Mutating an antibody Fv against ribosomal protein uS8

The target was small ribosomal subunit protein uS8 from the Patescibacteria group: MTDPISDMIIRIKNAAMAGNDVVSMPQSKIKVAIADKLKQRGVVSDIASRGKNVGKTLELTLARDEKGTYKFIDVRRVSKPGCRVYFSAHDIRPIMGGTGTLLISTPKGILFGHEARQEGVGGEPLFEIW

The starting Fv, with its heavy chain (HC) and light chain (LC) each numbered sequentially, was: VH: QVQLVESGGGLVKPGGSLRLSCVSSGFNFGSSGMSWVRQAPGGGLEWVANIWGFSDKGYYVDSVKGRFTSSRDNTKNSLFLQLNSLRAEDTGIYYCTRFYLTDFNWGQGTLVTVSS VL: DVVLTQSPLSLPVILGQPASISCRSSQSHDESDGFSLLNWFQQRPGQSPRRLIYKVSNRDSGVPERFSGSGSGTDFTLEISRVEAEDVGIYYCMQERGNFYTFGQGTKVEIK

All structures and binding outcomes described here were computed predictions, not measurements.

1. Under HC G30->L and HC S31->I, both in CDR-H1, predicted affinity for the target went up sharply. The glycine had made no lasting contact, whereas the leucine lay against target K29 and I30. HC I31 kept the serine's backbone-to-backbone hydrogen bond and packing with target I110. HC F54 also reached target I34, while HC N77 lost a hydrogen bond to target K29. Added nonpolar surface probably suited this isoleucine-rich patch, though the round did not separate the mutations. Both entered the running best.

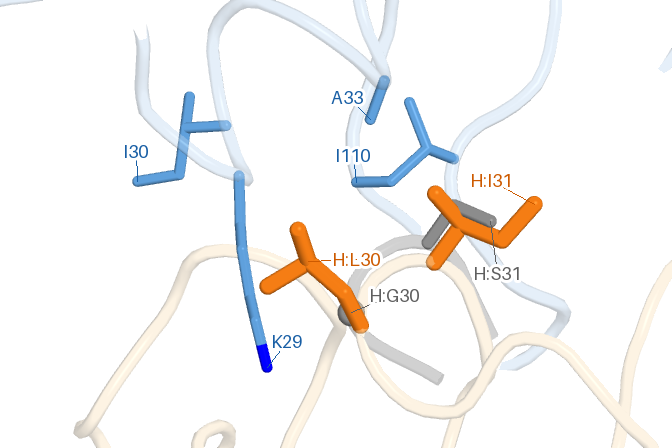
HC S31->I and G30->L near target K29, I30, A33 and I110, with old side chains gray, new ones orange and target residues blue. Here and below, any dashes link polar atoms that lie close in one sampled model; the discussion ignores those that don't recur across predictions.

2. With HC F54->P and LC F35->I, the modelled association seemed to deteriorate badly. In CDR-H2, HC F54 had rested on target I30, A33, I34, I110 and L126, while LC F35 in CDR-L1 had only grazed target Q118. The variant could not be placed reliably on the target. Proline would remove a large hydrophobic ring and restrict the backbone, making it the likelier cause. The running best stood.

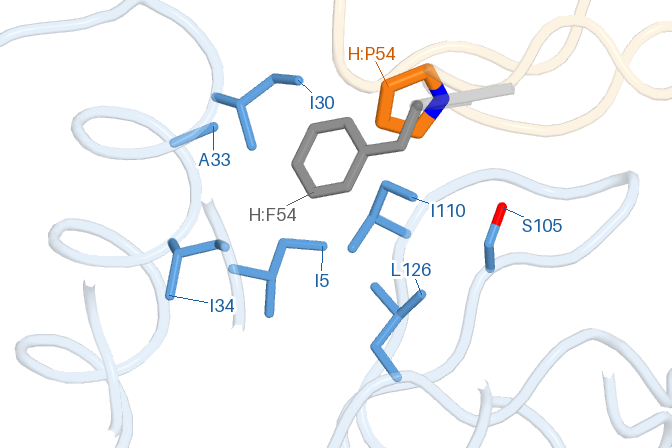
HC F54->P, laid onto the earlier design's pose, among target I30, A33, I34, I110 and L126.

3. The variant carrying HC L30->Y and LC N99->L was predicted to lose a great deal of affinity. HC Y30 still met target K29 but gave up the leucine's contact with target I30. In CDR-L3, LC L99 packed against target Y86 and P107, which the asparagine had only brushed. A bulky ring may have fitted the target helix less well than leucine, but neither mutation was tested alone. Both were dropped.

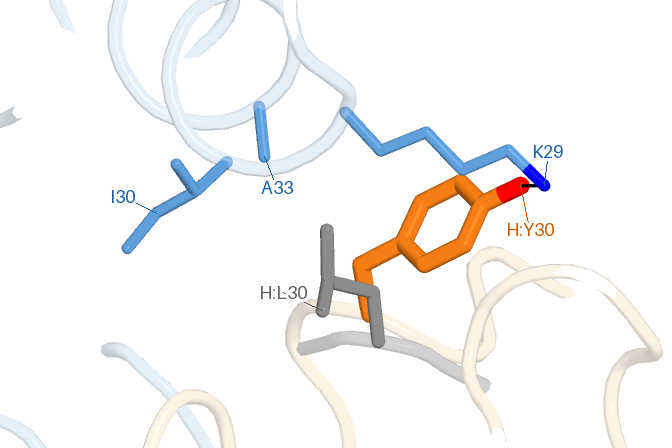
HC L30->Y beside target K29, I30 and A33.

4. Had HC W52->P and HC F99->R been adopted, the target would have been held far more weakly, according to the prediction. HC W52 in CDR-H2 had covered target Y86, T106, P107 and G123, and HC F99 in CDR-H3 had leaned on target K108. No dependable complex emerged. Proline may have distorted its loop, or arginine may have been repelled by the lysine. Neither was kept.

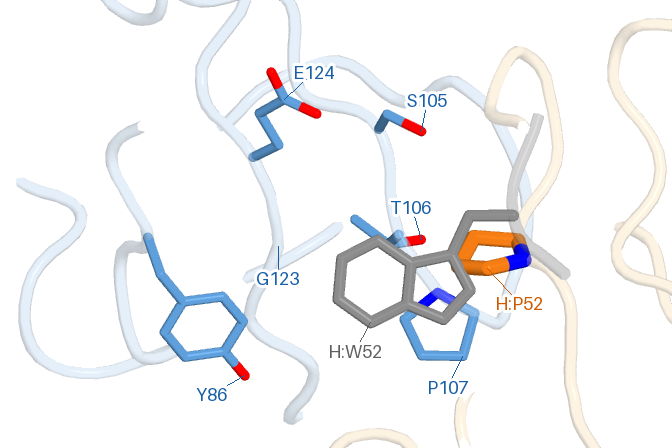
HC W52->P, laid onto the earlier design's pose, near target Y86, T106, P107 and G123.

5. HC I31->A seemed to hurt predicted binding severely. The isoleucine had packed against target I110 and shared a backbone hydrogen bond with it, and with alanine the binder found no convincing placement. Alanine can make the same backbone bond, so lost side-chain packing was a plausible cause. Size was probably not the whole story, since the starting design had contacted target I110 with a small serine here. HC I31 stayed.

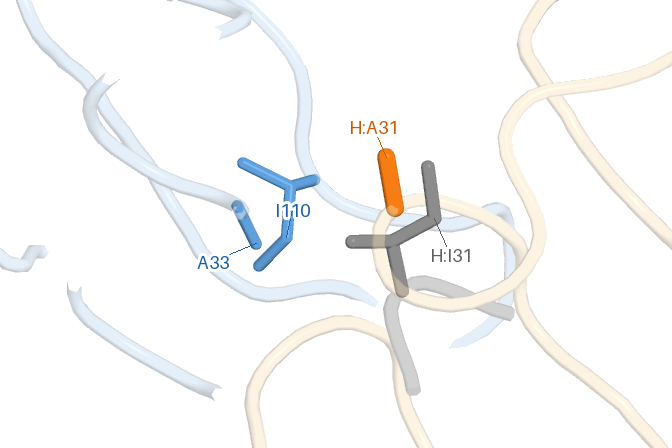
HC I31->A beside target A33 and I110.

6. Taken alone, HC F54->L gave a variant expected to bind less tightly than the running best. Leucine retained target I30 and I110 but no longer packed against target A33, I34 or L126. Hydrophobic character alone thus appeared insufficient, and the broader phenyl ring probably spanned the patch better. Phenylalanine was retained.

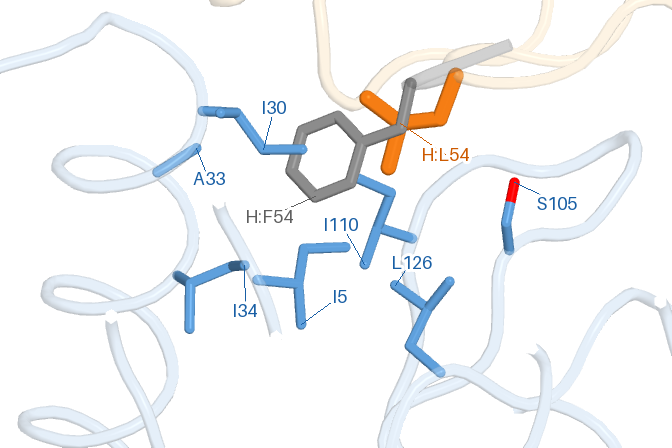
HC F54->L among target I30, A33, I34, I110 and L126.

7. Under HC Y100->R and LC N99->V, computed affinity went down steeply. HC Y100 in CDR-H3 had hydrogen-bonded to target K37 and lain across target G109 and L111, whereas LC N99 had only skimmed target Y86 and P107. The variant had no trustworthy binding geometry. A positive charge replacing the ring near target K37 could explain this, although the valine might have contributed. Both were discarded.

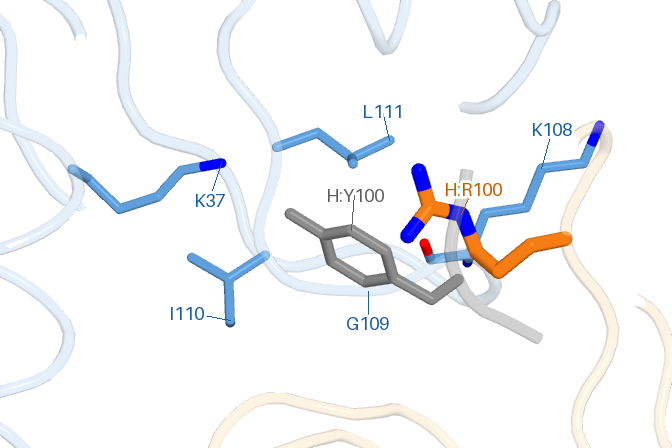
HC Y100->R, laid onto the earlier design's pose, near target K37, G109 and L111.

8. With LC N99->Y, the predicted association seemed to improve. The asparagine's faint contacts with target Y86 and P107 gave way to definite packing on P107. Aromatic rings often stack well on proline, which may account for the gain. Elsewhere, HC F54 picked up target I5, while HC W52 left target Y86 and HC G53 lost its backbone hydrogen bond to target S105. LC Y99 joined the running best.

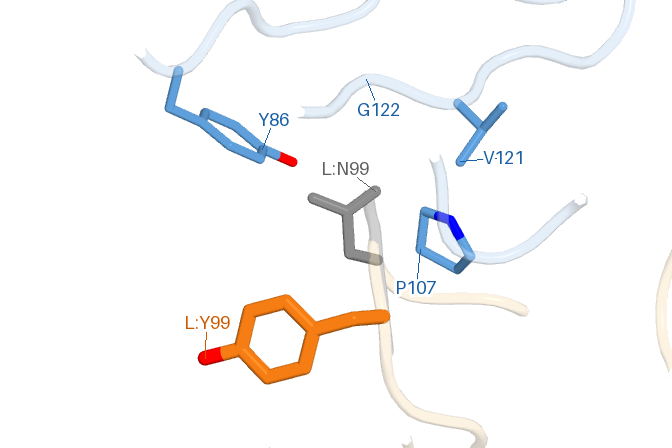
LC N99->Y near target Y86, P107, V121 and G122.

9. The HC S32->R and LC L37->F variant was predicted to lose affinity heavily. HC S32 in CDR-H1 had sat at the edge of target G109, and LC L37 in CDR-L1 had packed against target G120. No reliable complex was obtained. Glycines allow a close approach to the target backbone, so there may have been too little room for one or both larger side chains. The running best was unchanged.

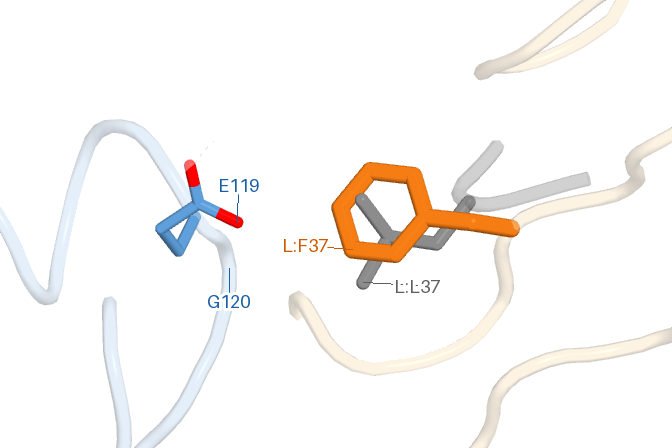
LC L37->F beside target E119 and G120.

10. Had HC F54->W and LC L37->D been adopted, the modelled hold on the target would have been weaker. Tryptophan kept target I5, I30 and I110 and added P4, but lost I34 and L126. LC D37 traded packing on target G120 for a negative charge near target E119, and LC K55 lost its hydrogen bond to the target Q118 backbone. Charge repulsion or a poorer ring fit apparently outweighed new contacts from HC W52 to target Y86 and from HC G53 to target S105 and T106. Neither mutation went forward.

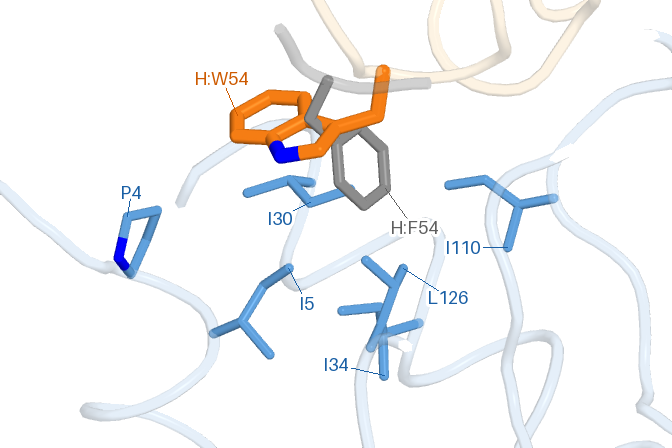
HC F54->W among target P4, I5, I30, I34, I110 and L126.

11. HC F99->I with HC T102->N, both in CDR-H3, seemed to hurt computed binding. Isoleucine rested on target K108 as phenylalanine had, and asparagine, like threonine, scarcely reached target E119. LC K55 again lost its bond to the target Q118 backbone, while HC G53 regained its bond to target S105. The contacts offered no clear explanation, and the pair was set aside.

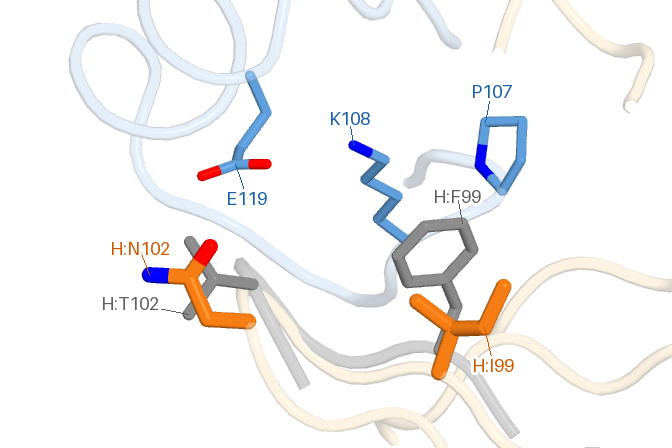
HC F99->I and T102->N near target P107, K108 and E119.

12. Taken together, HC W52->V and HC F99->Q gave a variant expected to bind more tightly than the running best. Valine only brushed target S105, T106 and P107, where tryptophan had packed, and glutamine maintained packing on target K108. LC Y99 gained target Y86, but framework residue LC R51 came near the like charge of target K108. HC F54 also lost target I5, and HC N74 lost a backbone hydrogen bond to target K29. These contacts did not readily explain the gain, and neither mutation could be credited alone. Both entered the running best.

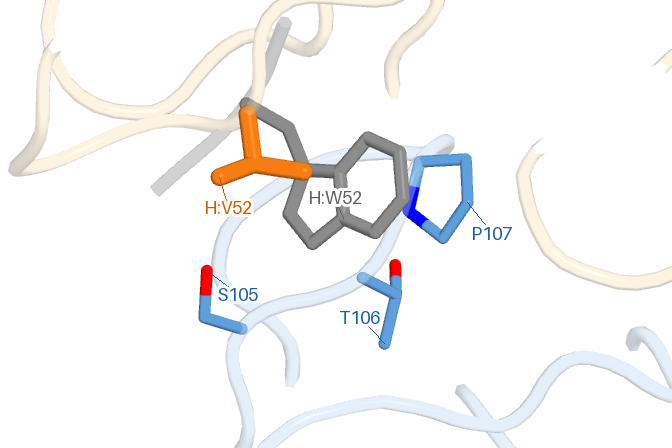
HC W52->V beside target S105, T106 and P107.

13. Under HC S55->D and LC D33->A, predicted affinity held about steady. HC S55 in CDR-H2 had lacked a stable partner, and the aspartate formed a salt bridge with target R84. In CDR-L1, alanine largely gave up the packing of LC D33 on target H90. HC V52 settled against target T106 and P107, and HC F54 regained target I5. With no evident net benefit, the running best stood.

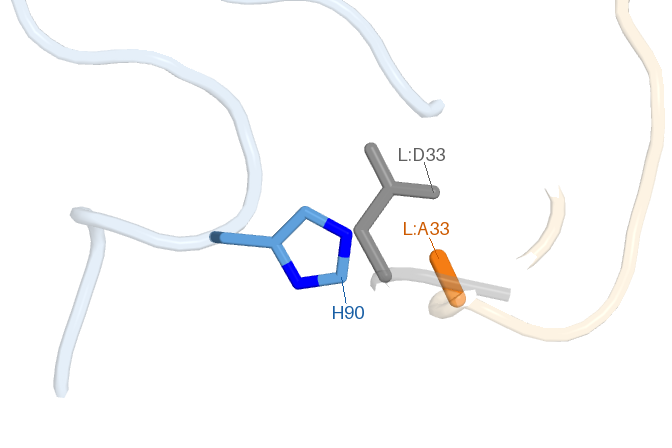
LC D33->A beside target H90.

14. With HC G53->N and HC S55->D, the modelled association seemed to deteriorate. The CDR-H2 glycine had lightly touched target S105 and I110, whereas asparagine hydrogen-bonded to S105 and packed against target G109 and I110. HC D55 found no steady partner. Although other contacts formed, HC F54 lost target A33 and I34, and HC L30 shifted from target I30 to A33. A side chain at HC position 53 may have displaced these hydrophobic neighbors. The pair was rejected.

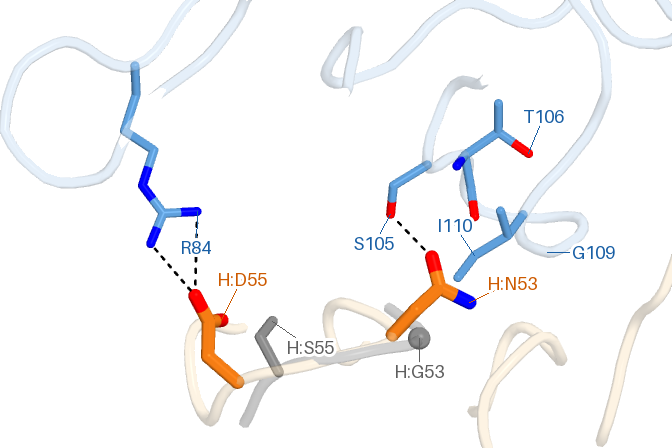
HC G53->N and S55->D near target R84, S105, G109 and I110.

15. The LC E31->N and LC F35->I variant was predicted to keep roughly the affinity of the running best. In CDR-L1, the glutamate had made no persistent contact, and asparagine merely grazed target A89 and G120. Isoleucine lay on target G120 as phenylalanine had, and LC S32 gained packing and a hydrogen bond with target H90. This tolerance hinted that proline had been the problem in round 2, albeit in a different background. Neither mutation was carried forward.

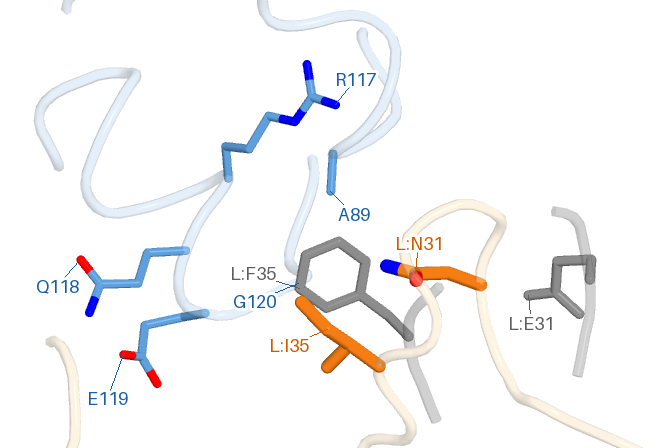
LC F35->I and E31->N near target A89, Q118, E119 and G120.

16. Had HC S55->D been adopted by itself, the target would have been held about equally tightly in the prediction. Where serine had no steady contact, aspartate again formed a salt bridge with target R84. HC V52 gained target T106, HC F54 gained target I5, and LC D33 made a backbone hydrogen bond to target H90. The cost of stripping water from the charges may have offset the salt bridge. The serine stayed.

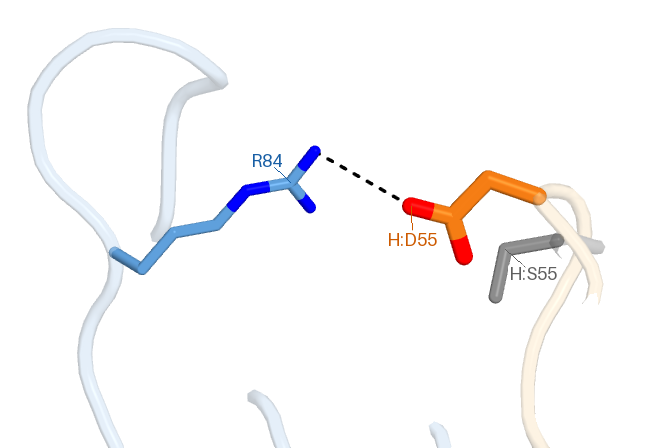
HC S55->D beside target R84.

The best design overall came from round 12 and carried HC G30->L, S31->I, W52->V and F99->Q, together with LC N99->Y. It was predicted to bind far better than the start, with a confidently modelled interface.

Its sequence was: VH: QVQLVESGGGLVKPGGSLRLSCVSSGFNFLISGMSWVRQAPGGGLEWVANIVGFSDKGYYVDSVKGRFTSSRDNTKNSLFLQLNSLRAEDTGIYYCTRQYLTDFNWGQGTLVTVSS VL: DVVLTQSPLSLPVILGQPASISCRSSQSHDESDGFSLLNWFQQRPGQSPRRLIYKVSNRDSGVPERFSGSGSGTDFTLEISRVEAEDVGIYYCMQERGYFYTFGQGTKVEIK

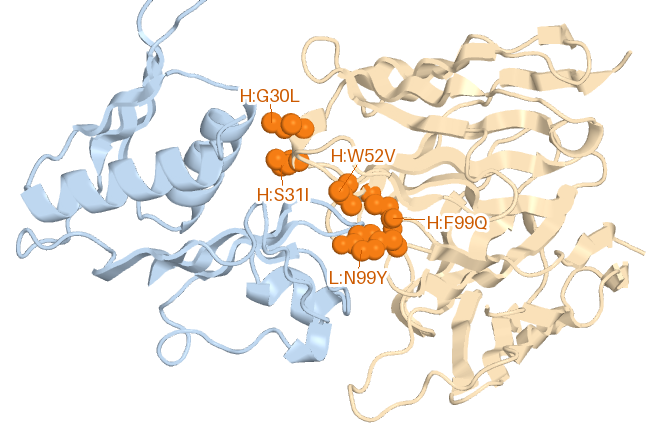
The whole final complex, with the target pale blue, the binder pale orange and side chains that differ from the start as orange spheres.

The predictions favored hydrophobic coverage of target I30, A33, I34, I110 and L126, using aliphatic side chains at HC 30 and 31 and phenylalanine at HC 54. Backbone hydrogen bonds tied HC I31 to target I110 and HC L101 to target K108, while HC Y100 offered a ring to target L111 and a hydrogen bond to target K37. Target K108 also paired with the acidic LC E96. Near target P107, the predictions preferred an aromatic tyrosine at LC 99, and the smaller HC V52 combined with the neutral, polar HC Q99.

The predictions disfavored shrinking HC I31 or F54. They also went against variants with proline at HC 52 or 54, arginine at HC 99 or 100 near target lysines, aspartate at LC 37 near target E119, or added bulk at HC 30, 32 or 53 or at LC 37, although each of these came with a second mutation. Extra polar contacts with target R84 or H90 brought no clear predicted gain.